Side-chain swaps in a nanobody against a bacterial TPP-binding domain protein

The target is a bacterial protein containing the TPP-binding domain of a thiamine pyrophosphate enzyme. The site combines nonpolar and acidic side chains on helices with neighbouring loops, and the binder is a 120-residue nanobody.

Target sequence: MNRVEALEIWAKYRGDSPAVTGPSFGGRVLYAIAHRPATIYNMELGYPTAVCLGLALSLPSQRVYAVEGDGSMLAGLATLTTIGRYQPENLVILVIDNRAYVTTGSIPSATSAGTDLVAIAKGAGIAEAHRTTDPAELDRVMARAATEKGPFFIVASIEQEDMRAVGKSAAMPFDIVESSIRFRRTLEDRGLVPPIWAV

Starting nanobody: QVQLVESGGGVVQPGRSLRLSCAASGFTIRDPQVGWYRQAPGKQRELVASIIVSINYINYADSVKGRFTISRDNSKNTMYLQMNSLKPEDTAVYYCATRIYENGQIYTYWGQGTQVTVSS

Modelled complex:
């Protein structure tokens, strides 16, 4: 499964729901292929899931989606224990795991070196923790995550990418400040948060 | 009215080259994902190469990496597939496609296809 396939499937089930993405490339791909107004782009490394936990607790009528890379999830790993404690039924976490192609002499990523994020999520008390390796598996799990009681923790294993050639041709038009303002206004227009003048 | 018109298919010997062209019109609303797909007789349609235009993000099928190159000419709104070192297993109908995301849905628009045959 490649990154575009994973994000297209996710976008189909996420719909218009609030979402937060991490920094760099994953957010650029999502913006290019499936942008929606209720999206925070370029959230700090390690924070997308933690912010979505707060959103899920504050917006119980909304399903809230986090999209992280494996490195970003590892940086915010302690958040999984808080999710296990509070069991936010409306939280869906997608981790895009770019598994290193490990051959003799290659430097592996942390997840290719034996770290099992699904096992960690289960150990933290997240019962709906899934690894998916092909589009059909991801589609089935995302269909459940979009309607059933969560929290859902979903790892999408993607093919190794050559990142050296990517991302040099165009800047994403939304930074974290602009995307956060647009996100807030979108929720305000939906009646989910009070107008900014009421605070 | 998205329109895609392929050209450049034909019959060639193994080890030779072909260049496919895809002239596109009618998708100015978003910077879409565009690509080449192929369908061999009795097989499912498969991705050959794709590009996300706005960020120059390119994917190749493993079977064509190092042999095929996707490119585009923005002034002509045309996408190309340079196919080098052609093999008999590359024999297929090749389709140009664009994928456009609107209102929470992904729409795929196809060209009519061009036949590529690699045989001695």
């Amino acid at each position: 499964m490649n990154r575009v396939e994973a994000l297209e499937i996710w976008a189909k089930y996420r719909g218009d729901s609030p979402a937060v993405t991490g920094p760099s490339f994953g957010g650029r791909v999502l913006y290019a292929i499936a942008h929606r107004p209720a999206t925070i782009y370029n959230m700090e490394l390690g924070y997308p899931t933690a912010v979505c936990l707060g959103l899920a607790l504050s917006l119980p009528s909304q399903r809230v989606y986090a999209v992280e890379g494996d490195g970003s999830m590892l940086a915010g790993l302690a958040t999984l224990t808080t999710i296990g404690r509070y069991q936010p039924e409306n939280l869906v976490i997608l981790v895009i795991d770019n598994r290193a192609y490990v051959t003799t002499g290659s430097i592996p990523s942390a997840t290719s070196a034996g770290t099992d994020l699904v096992a960690i999520a289960k150990g933290a008390g997240i019962a709906e923790a899934h690894r998916t390796t092909d589009p059909a598996e991801l589609d089935r799990v995302m269909a459940r995550a979009a309607t059933e009681k969560g929290p859902f923790f979903i790892v999408a294993s993607i093919e190794q990418e050559d990142m050296r050639a990517v991302g040099k041709s165009a800047a994403m038009p939304f930074d974290i400040v602009e995307s956060s303002i647009r996100f807030r206004r979108t929720l305000e227009d939906r009646g989910l948060v009070p107008p900014i003048w009421a605070v | 009215q998205v329109q895609l018109v392929e050209s450049g298919g034909g019959v060639v010997q193994p080890g030779r080259s072909l260049r496919l062209s895809c002239a596109a019109s009618g998708f100015t609303i978003r910077d879409p994902q565009v690509g080449w797909y192929r369908q061999a007789p009795g097989k499912q349609r498969e991705l050959v190469a794709s590009i996300i235009v706005s960020i120059n993000y390119i994917n190749y099928a493993d079977s064509v990496k190092g042999r095929f190159t996707i490119s585009r000419d923005n002034s002509k709104n045309t996408m190309y597939l340079q196919m080098n070192s052609l093999k008999p297993e590359d024999t297929a109908v090749y389709y140009c496609a664009t994928r456009i995301y609107e209102n929470g849905q992904i729409y795929t628009y196809w060209g009519q296809g061009t036949q590529v045959t690699v045989s001695s």

Every structure and every change in binding described here is computed, not measured. Numbering runs sequentially along each chain and follows no antibody scheme.

In the starting model, the binder's Q33 in CDR1 hydrogen-bonds to target E8, and its R99 in CDR3 forms a salt bridge with the same glutamate. CDR2 lies against nonpolar target residues, including V4, F25, V29 and I33. Each variant is made from, and compared with, the best design so far, called the current lead.

1. The first variant is Q33Y+I100L+Q105G. Of the old residues, only Q33 has a steady contact, its bond to target E8. The binder bearing these swaps is predicted to far outperform the starting design and becomes the current lead. Y33 keeps the bond and also rests against target I33, while L100 makes no lasting contact and G105 grazes target H35. The pose shifts, giving up some contacts but bringing framework Y37 onto target E8 and framework L47 onto target V4. This new seating may explain the gain, though no single swap can take the credit.

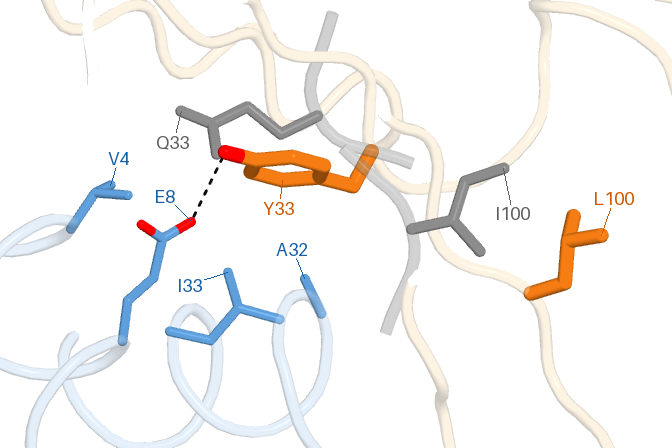
Q33Y and I100L beside target V4, E8, A32 and I33, with old side chains gray, new ones orange and target residues blue. Here and below, any dashes link polar atoms that lie close in one sampled model; the text counts only contacts that most of the models share.

2. S50V+I55R+N59D alters CDR2. S50 brushes target V4, N59 lies against target N2 and V4, and I55 contacts target F25, V166 and A170 while bonding to G167 backbone to backbone. If these swaps were made, binding would probably be severely compromised, so the current lead stays. The variant has no reliable modelled pose. Placing charges against largely nonpolar surfaces is a plausible cause, but the swaps cannot be judged separately.

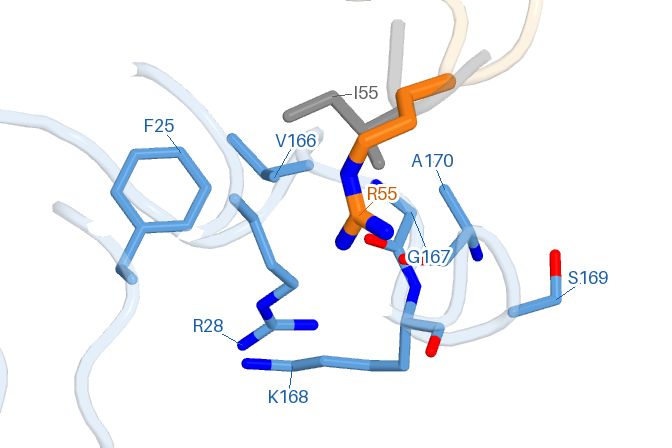
I55R, overlaid on the earlier design's pose, with target F25, R28 and V166 through A170.

3. E102I replaces a CDR3 glutamate that has no persistent contact with the target. In the predicted standings, this variant falls below the current lead and is dropped. The isoleucine makes no steady contact either, so the contacts do not explain the loss.

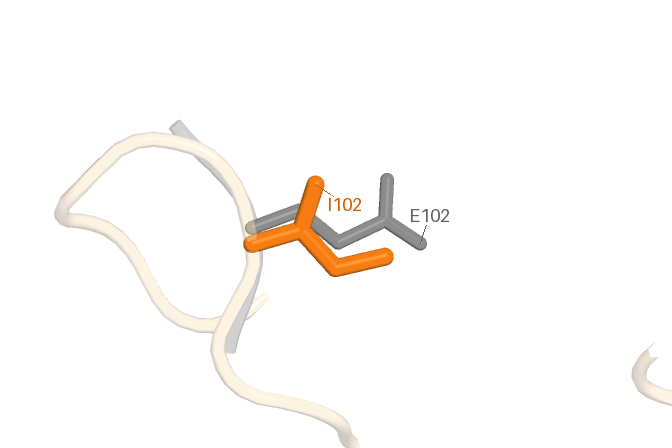
E102I, with no target residue near enough to be drawn.

4. P32G replaces a CDR1 proline that only skims target A32. Carrying this swap, the modelled complex appears more stable, and the variant becomes the current lead. G32 has no steady contact, but binder Y57 gains one with target R3 and binder I55 leaves target A170. A more flexible backbone next to the binder's Y33 may let the loops settle better.

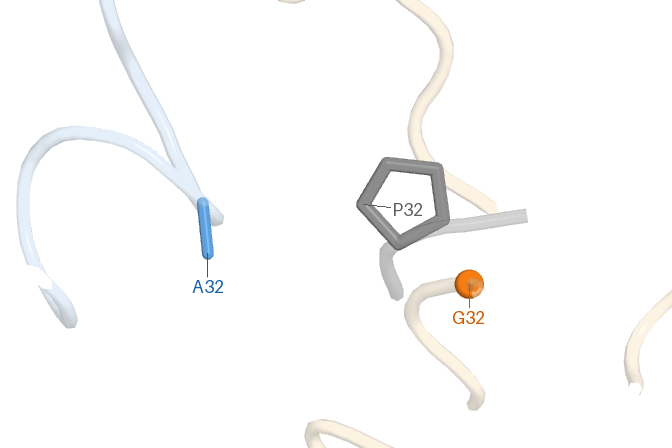
P32G beside target A32.

5. G104V adds a side chain to a CDR3 glycine whose backbone hydrogen-bonds to target H35. The variant's predicted affinity is far lower than that of the current lead, and it is discarded. V104 lacks that bond and merely brushes target P37, while binder I106, Y107 and Y57 lose their packing against target Y31, R36 and R3, respectively. Glycine probably permits a loop shape or close approach that branched valine cannot.

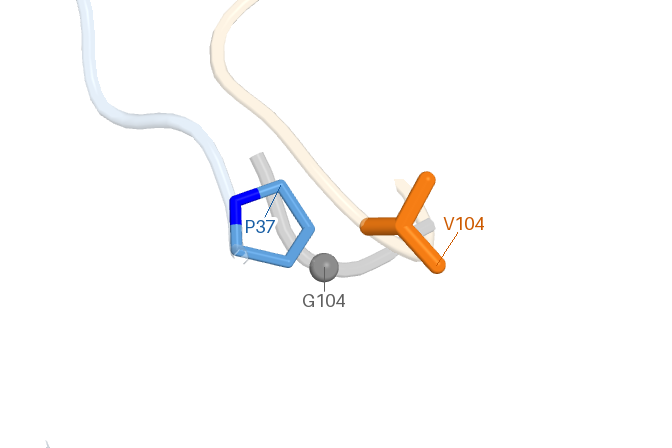
G104V beside target P37.

6. N56L changes a CDR2 asparagine that hydrogen-bonds to the backbone of target A165. The binder bearing N56L is predicted to underperform the current lead, which is retained. Leucine makes only glancing contact with target A165 and G167. It is similar in size to asparagine but has no amide, so the missing bond is the likely cost.

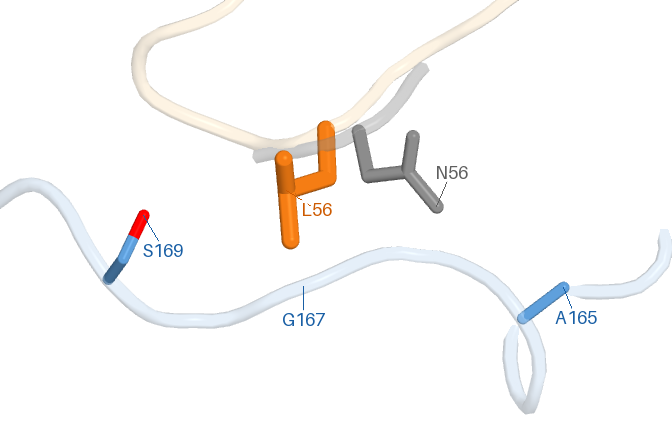
N56L with target A165, G167 and S169.

7. I55L+Y57F+Y107K spans CDR2 and CDR3. I55 contacts target F25 and the G167 backbone, and Y107 leans on target R36. Y57 sits among target R3, V4, F25, V29 and V166 and hydrogen-bonds to E161. If these swaps were made, binding would probably be weakened, so they are not kept. L55 retains its contacts and adds target R28 and V29, but F57 loses the E161 bond and part of its packing, and K107 has no steady contact. Either tyrosine's removal could be responsible: phenylalanine lacks the bonding hydroxyl, and lysine shares the charge of target R36.

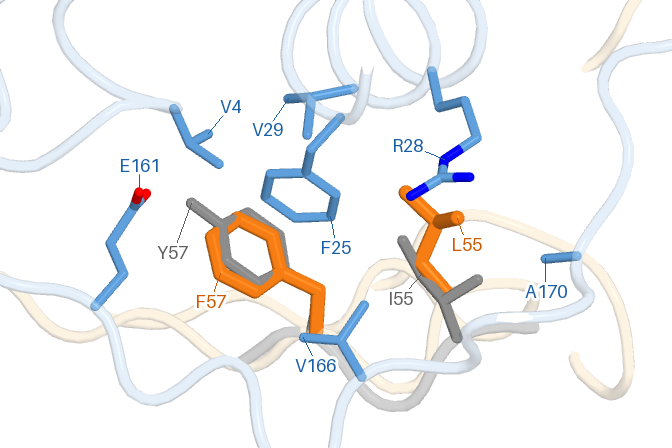
Y57F and I55L with target V4, F25, R28, V29, E161, V166 and A170.

8. G105Q restores the original glutamine where glycine lightly touches target H35. Its computed standing roughly matches that of the current lead, which keeps G105. Q105 lies against target R36 as binder Y107 loses that contact, and binder Y101 replaces I106 against target Y31. These trades appear to cancel, which suggests that Q105G contributes little to the first variant's gain.

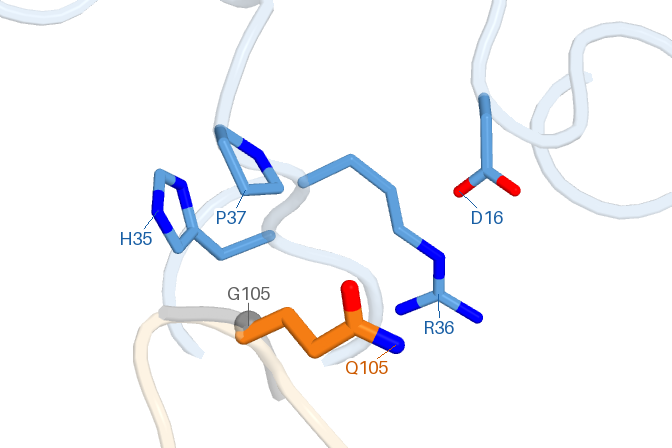
G105Q with target D16, H35, R36 and P37.

9. R99L replaces the CDR3 arginine that forms a salt bridge with target E8 and hydrogen-bonds to the backbone of target I33, lying against both. Carrying R99L, the modelled complex appears far less stable than the current lead, and the swap is dropped. No dependable pose emerges. Leucine offers neither a charge nor a side-chain hydrogen-bond donor, which probably accounts for the loss.

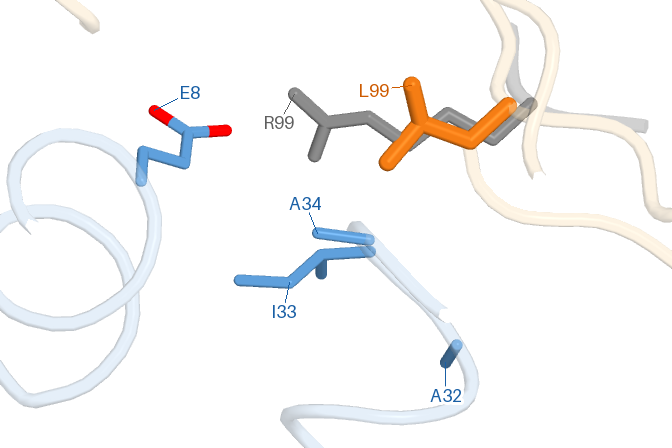
R99L, placed on the earlier design's pose, with target E8, A32, I33 and A34.

10. N56W returns to the asparagine that bonds to the backbone of target A165. This variant's computed affinity is far lower than that of the current lead, so N56 stays. Despite its size, tryptophan only skims target A165 and V166. As with leucine, the bond is gone, and the large ring may be harder still to accommodate.

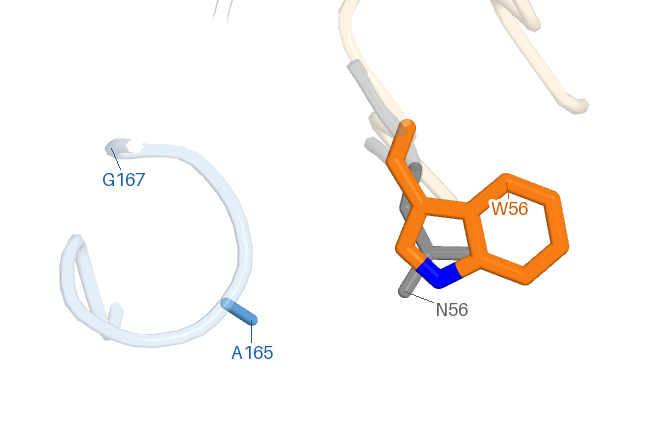
N56W with target A165 and G167.

11. In N56V+N59P+I106L, the old N56 bonds to target A165 and N59 contacts target N2 and V4. I106 rests on target Y31 and H35, and its backbone bonds to H35 and R36. The binder bearing these swaps is predicted to fall far short of the current lead and is set aside. L106 keeps the backbone bonds and lies along target A32 through H35, but V56 loses its bond and P59 leaves target N2. The loss at position 56 fits the earlier swaps there, although proline may also strain the backbone.

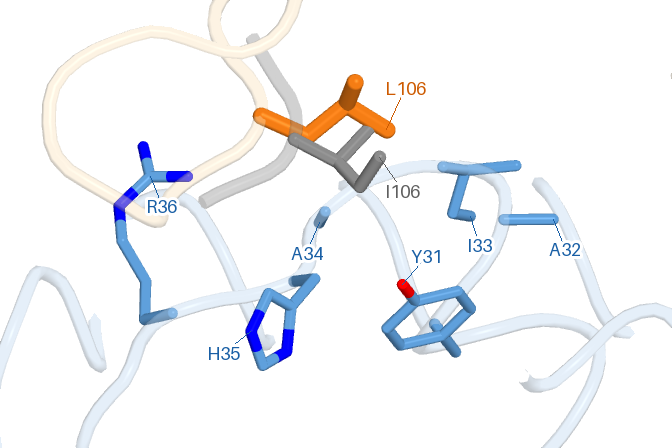
I106L with target Y31 through R36.

12. R30S+Y33S+I52V shortens side chains in CDR1 and CDR2. R30 has no steady contact, Y33 bonds to target E8 and rests on target I33, and I52 covers target V29 and A32. If these swaps were made, binding would probably be greatly impaired, so the current lead stands. The variant cannot be placed on the target with confidence. Lost packing at binder positions 33 and 52 is a reasonable guess.

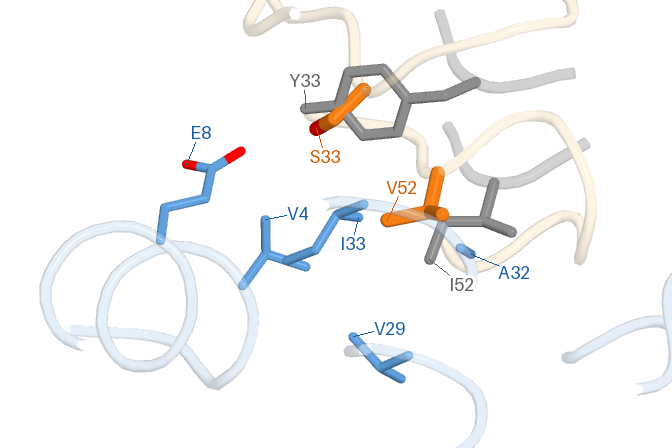
I52V and Y33S with target V4, E8, V29, A32 and I33.

13. Y33N changes only the tyrosine that links target E8 and I33. Its predicted standing is far below that of the current lead, and Y33 is kept. Asparagine still bonds to target E8 but does not pack against I33. The pose shifts, and framework Y37 and L47 lose the contacts gained in the first variant. A bond to E8 thus seems insufficient, and the aromatic ring probably helps seat the whole nanobody.

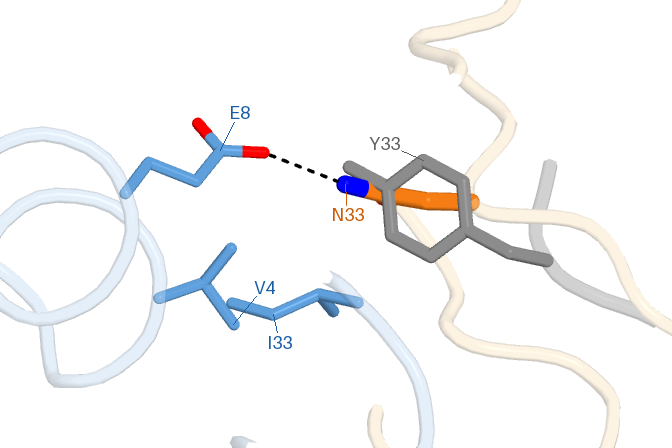
Y33N with target V4, E8 and I33.

14. R99K puts lysine in place of the arginine that engages target E8 and I33. Carrying R99K, the modelled complex appears more stable, making this variant the current lead. Lysine preserves the salt bridge to E8 and both the backbone bond and the packing with I33. Binder I52 also reaches target I33, while binder Y57 and I106 leave target R3 and Y31. The smaller charged group may fit this spot more comfortably while doing the same job.

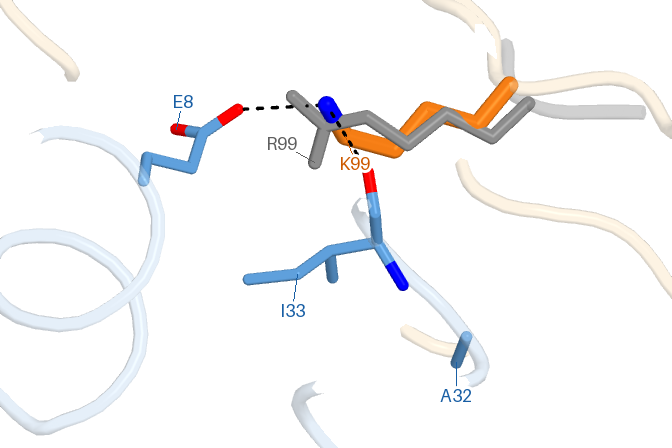
R99K with target E8, A32 and I33.

15. S50N enlarges a CDR2 serine that just reaches target V4. The variant's predicted affinity is about the same as that of the current lead, so S50 remains. N50 packs against target V4, but binder N59 ceases to, and the exchange apparently yields nothing.

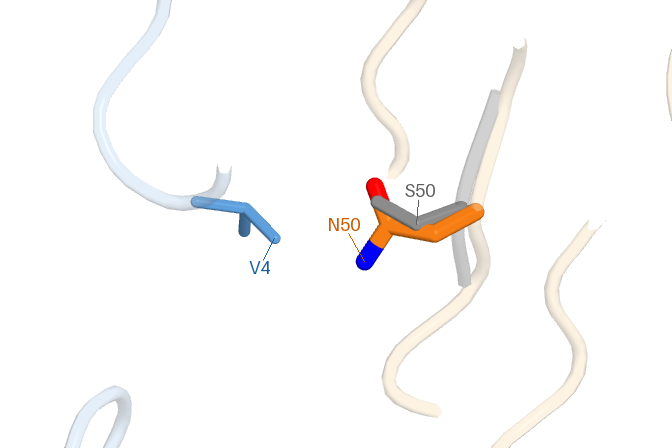
S50N beside target V4.

16. K99V replaces the lysine bonded to target E8 and the backbone of target I33. The binder bearing K99V is predicted to underperform the current lead by a wide margin and is rejected. As with leucine here, no trustworthy pose is found, strengthening the inference that this position needs a positive charge.

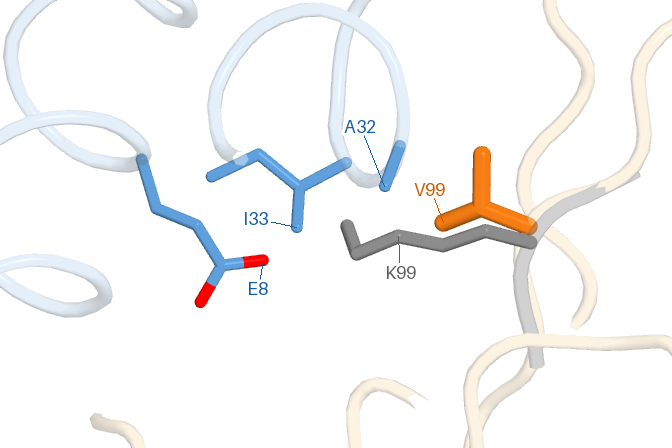
K99V, overlaid on the earlier design's pose, with target E8, A32 and I33.

17. Y107E replaces the CDR3 tyrosine that leans on target R36. If this swap were made, binding would probably be severely compromised, so Y107 stays. Glutamate hardly reaches target R36 and forms no salt bridge, and binder K99 loses its bond to the backbone of target I33. The target's arginine seems better served by a flat ring than by an opposite charge on a short side chain.

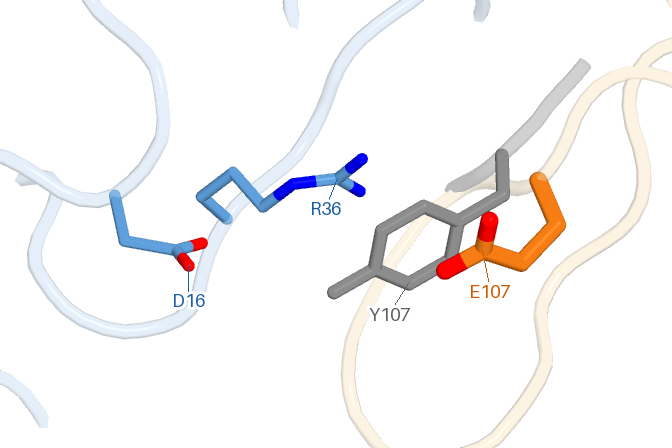
Y107E with target D16 and R36.

The best design overall is variant 14, which carries P32G+Q33Y+R99K+I100L+Q105G. It is predicted to bind far better than the starting nanobody, and its interface is modelled with confidence.

Final nanobody: QVQLVESGGGVVQPGRSLRLSCAASGFTIRDGYVGWYRQAPGKQRELVASIIVSINYINYADSVKGRFTISRDNSKNTMYLQMNSLKPEDTAVYYCATKLYENGGIYTYWGQGTQVTVSS

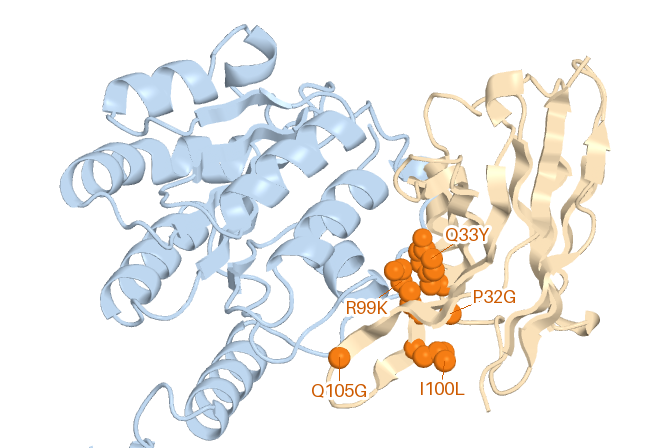
The final complex, with the target pale blue, the binder pale orange and side chains that differ from the start as orange spheres.

The predictions favor a binder anchored around target E8 and I33. That calls for a positive side chain at binder position 99, preferably lysine, and a tyrosine at position 33 to lie against target I33, with glycine preferred to proline just before it. In this pose the framework also takes part: Y37 bonds to target E8, L47 covers target V4 and E5, and K65 pairs with target E159, although no variant tests these positions.

In CDR2, the favored design keeps asparagine at 56 for the backbone of target A165. Binder I52, I55 and Y57 cover the nonpolar patch around target F25 and V29, and Y57 also bonds to target E161, though these residues are tested only in combined swaps. In CDR3, the predictions favor glycine at 104 and tyrosine at 107, which join the backbone of I106 in holding target H35 and R36. Binder positions 50 and 105 tolerate the single swaps tried.

The models argue against aliphatic side chains at binder position 99, small polar ones at 33, hydrophobic ones at 56, valine at 104 and charged ones at 107. They also prefer glutamate to isoleucine at 102, so even a residue with no steady target contact cannot be assumed free to change.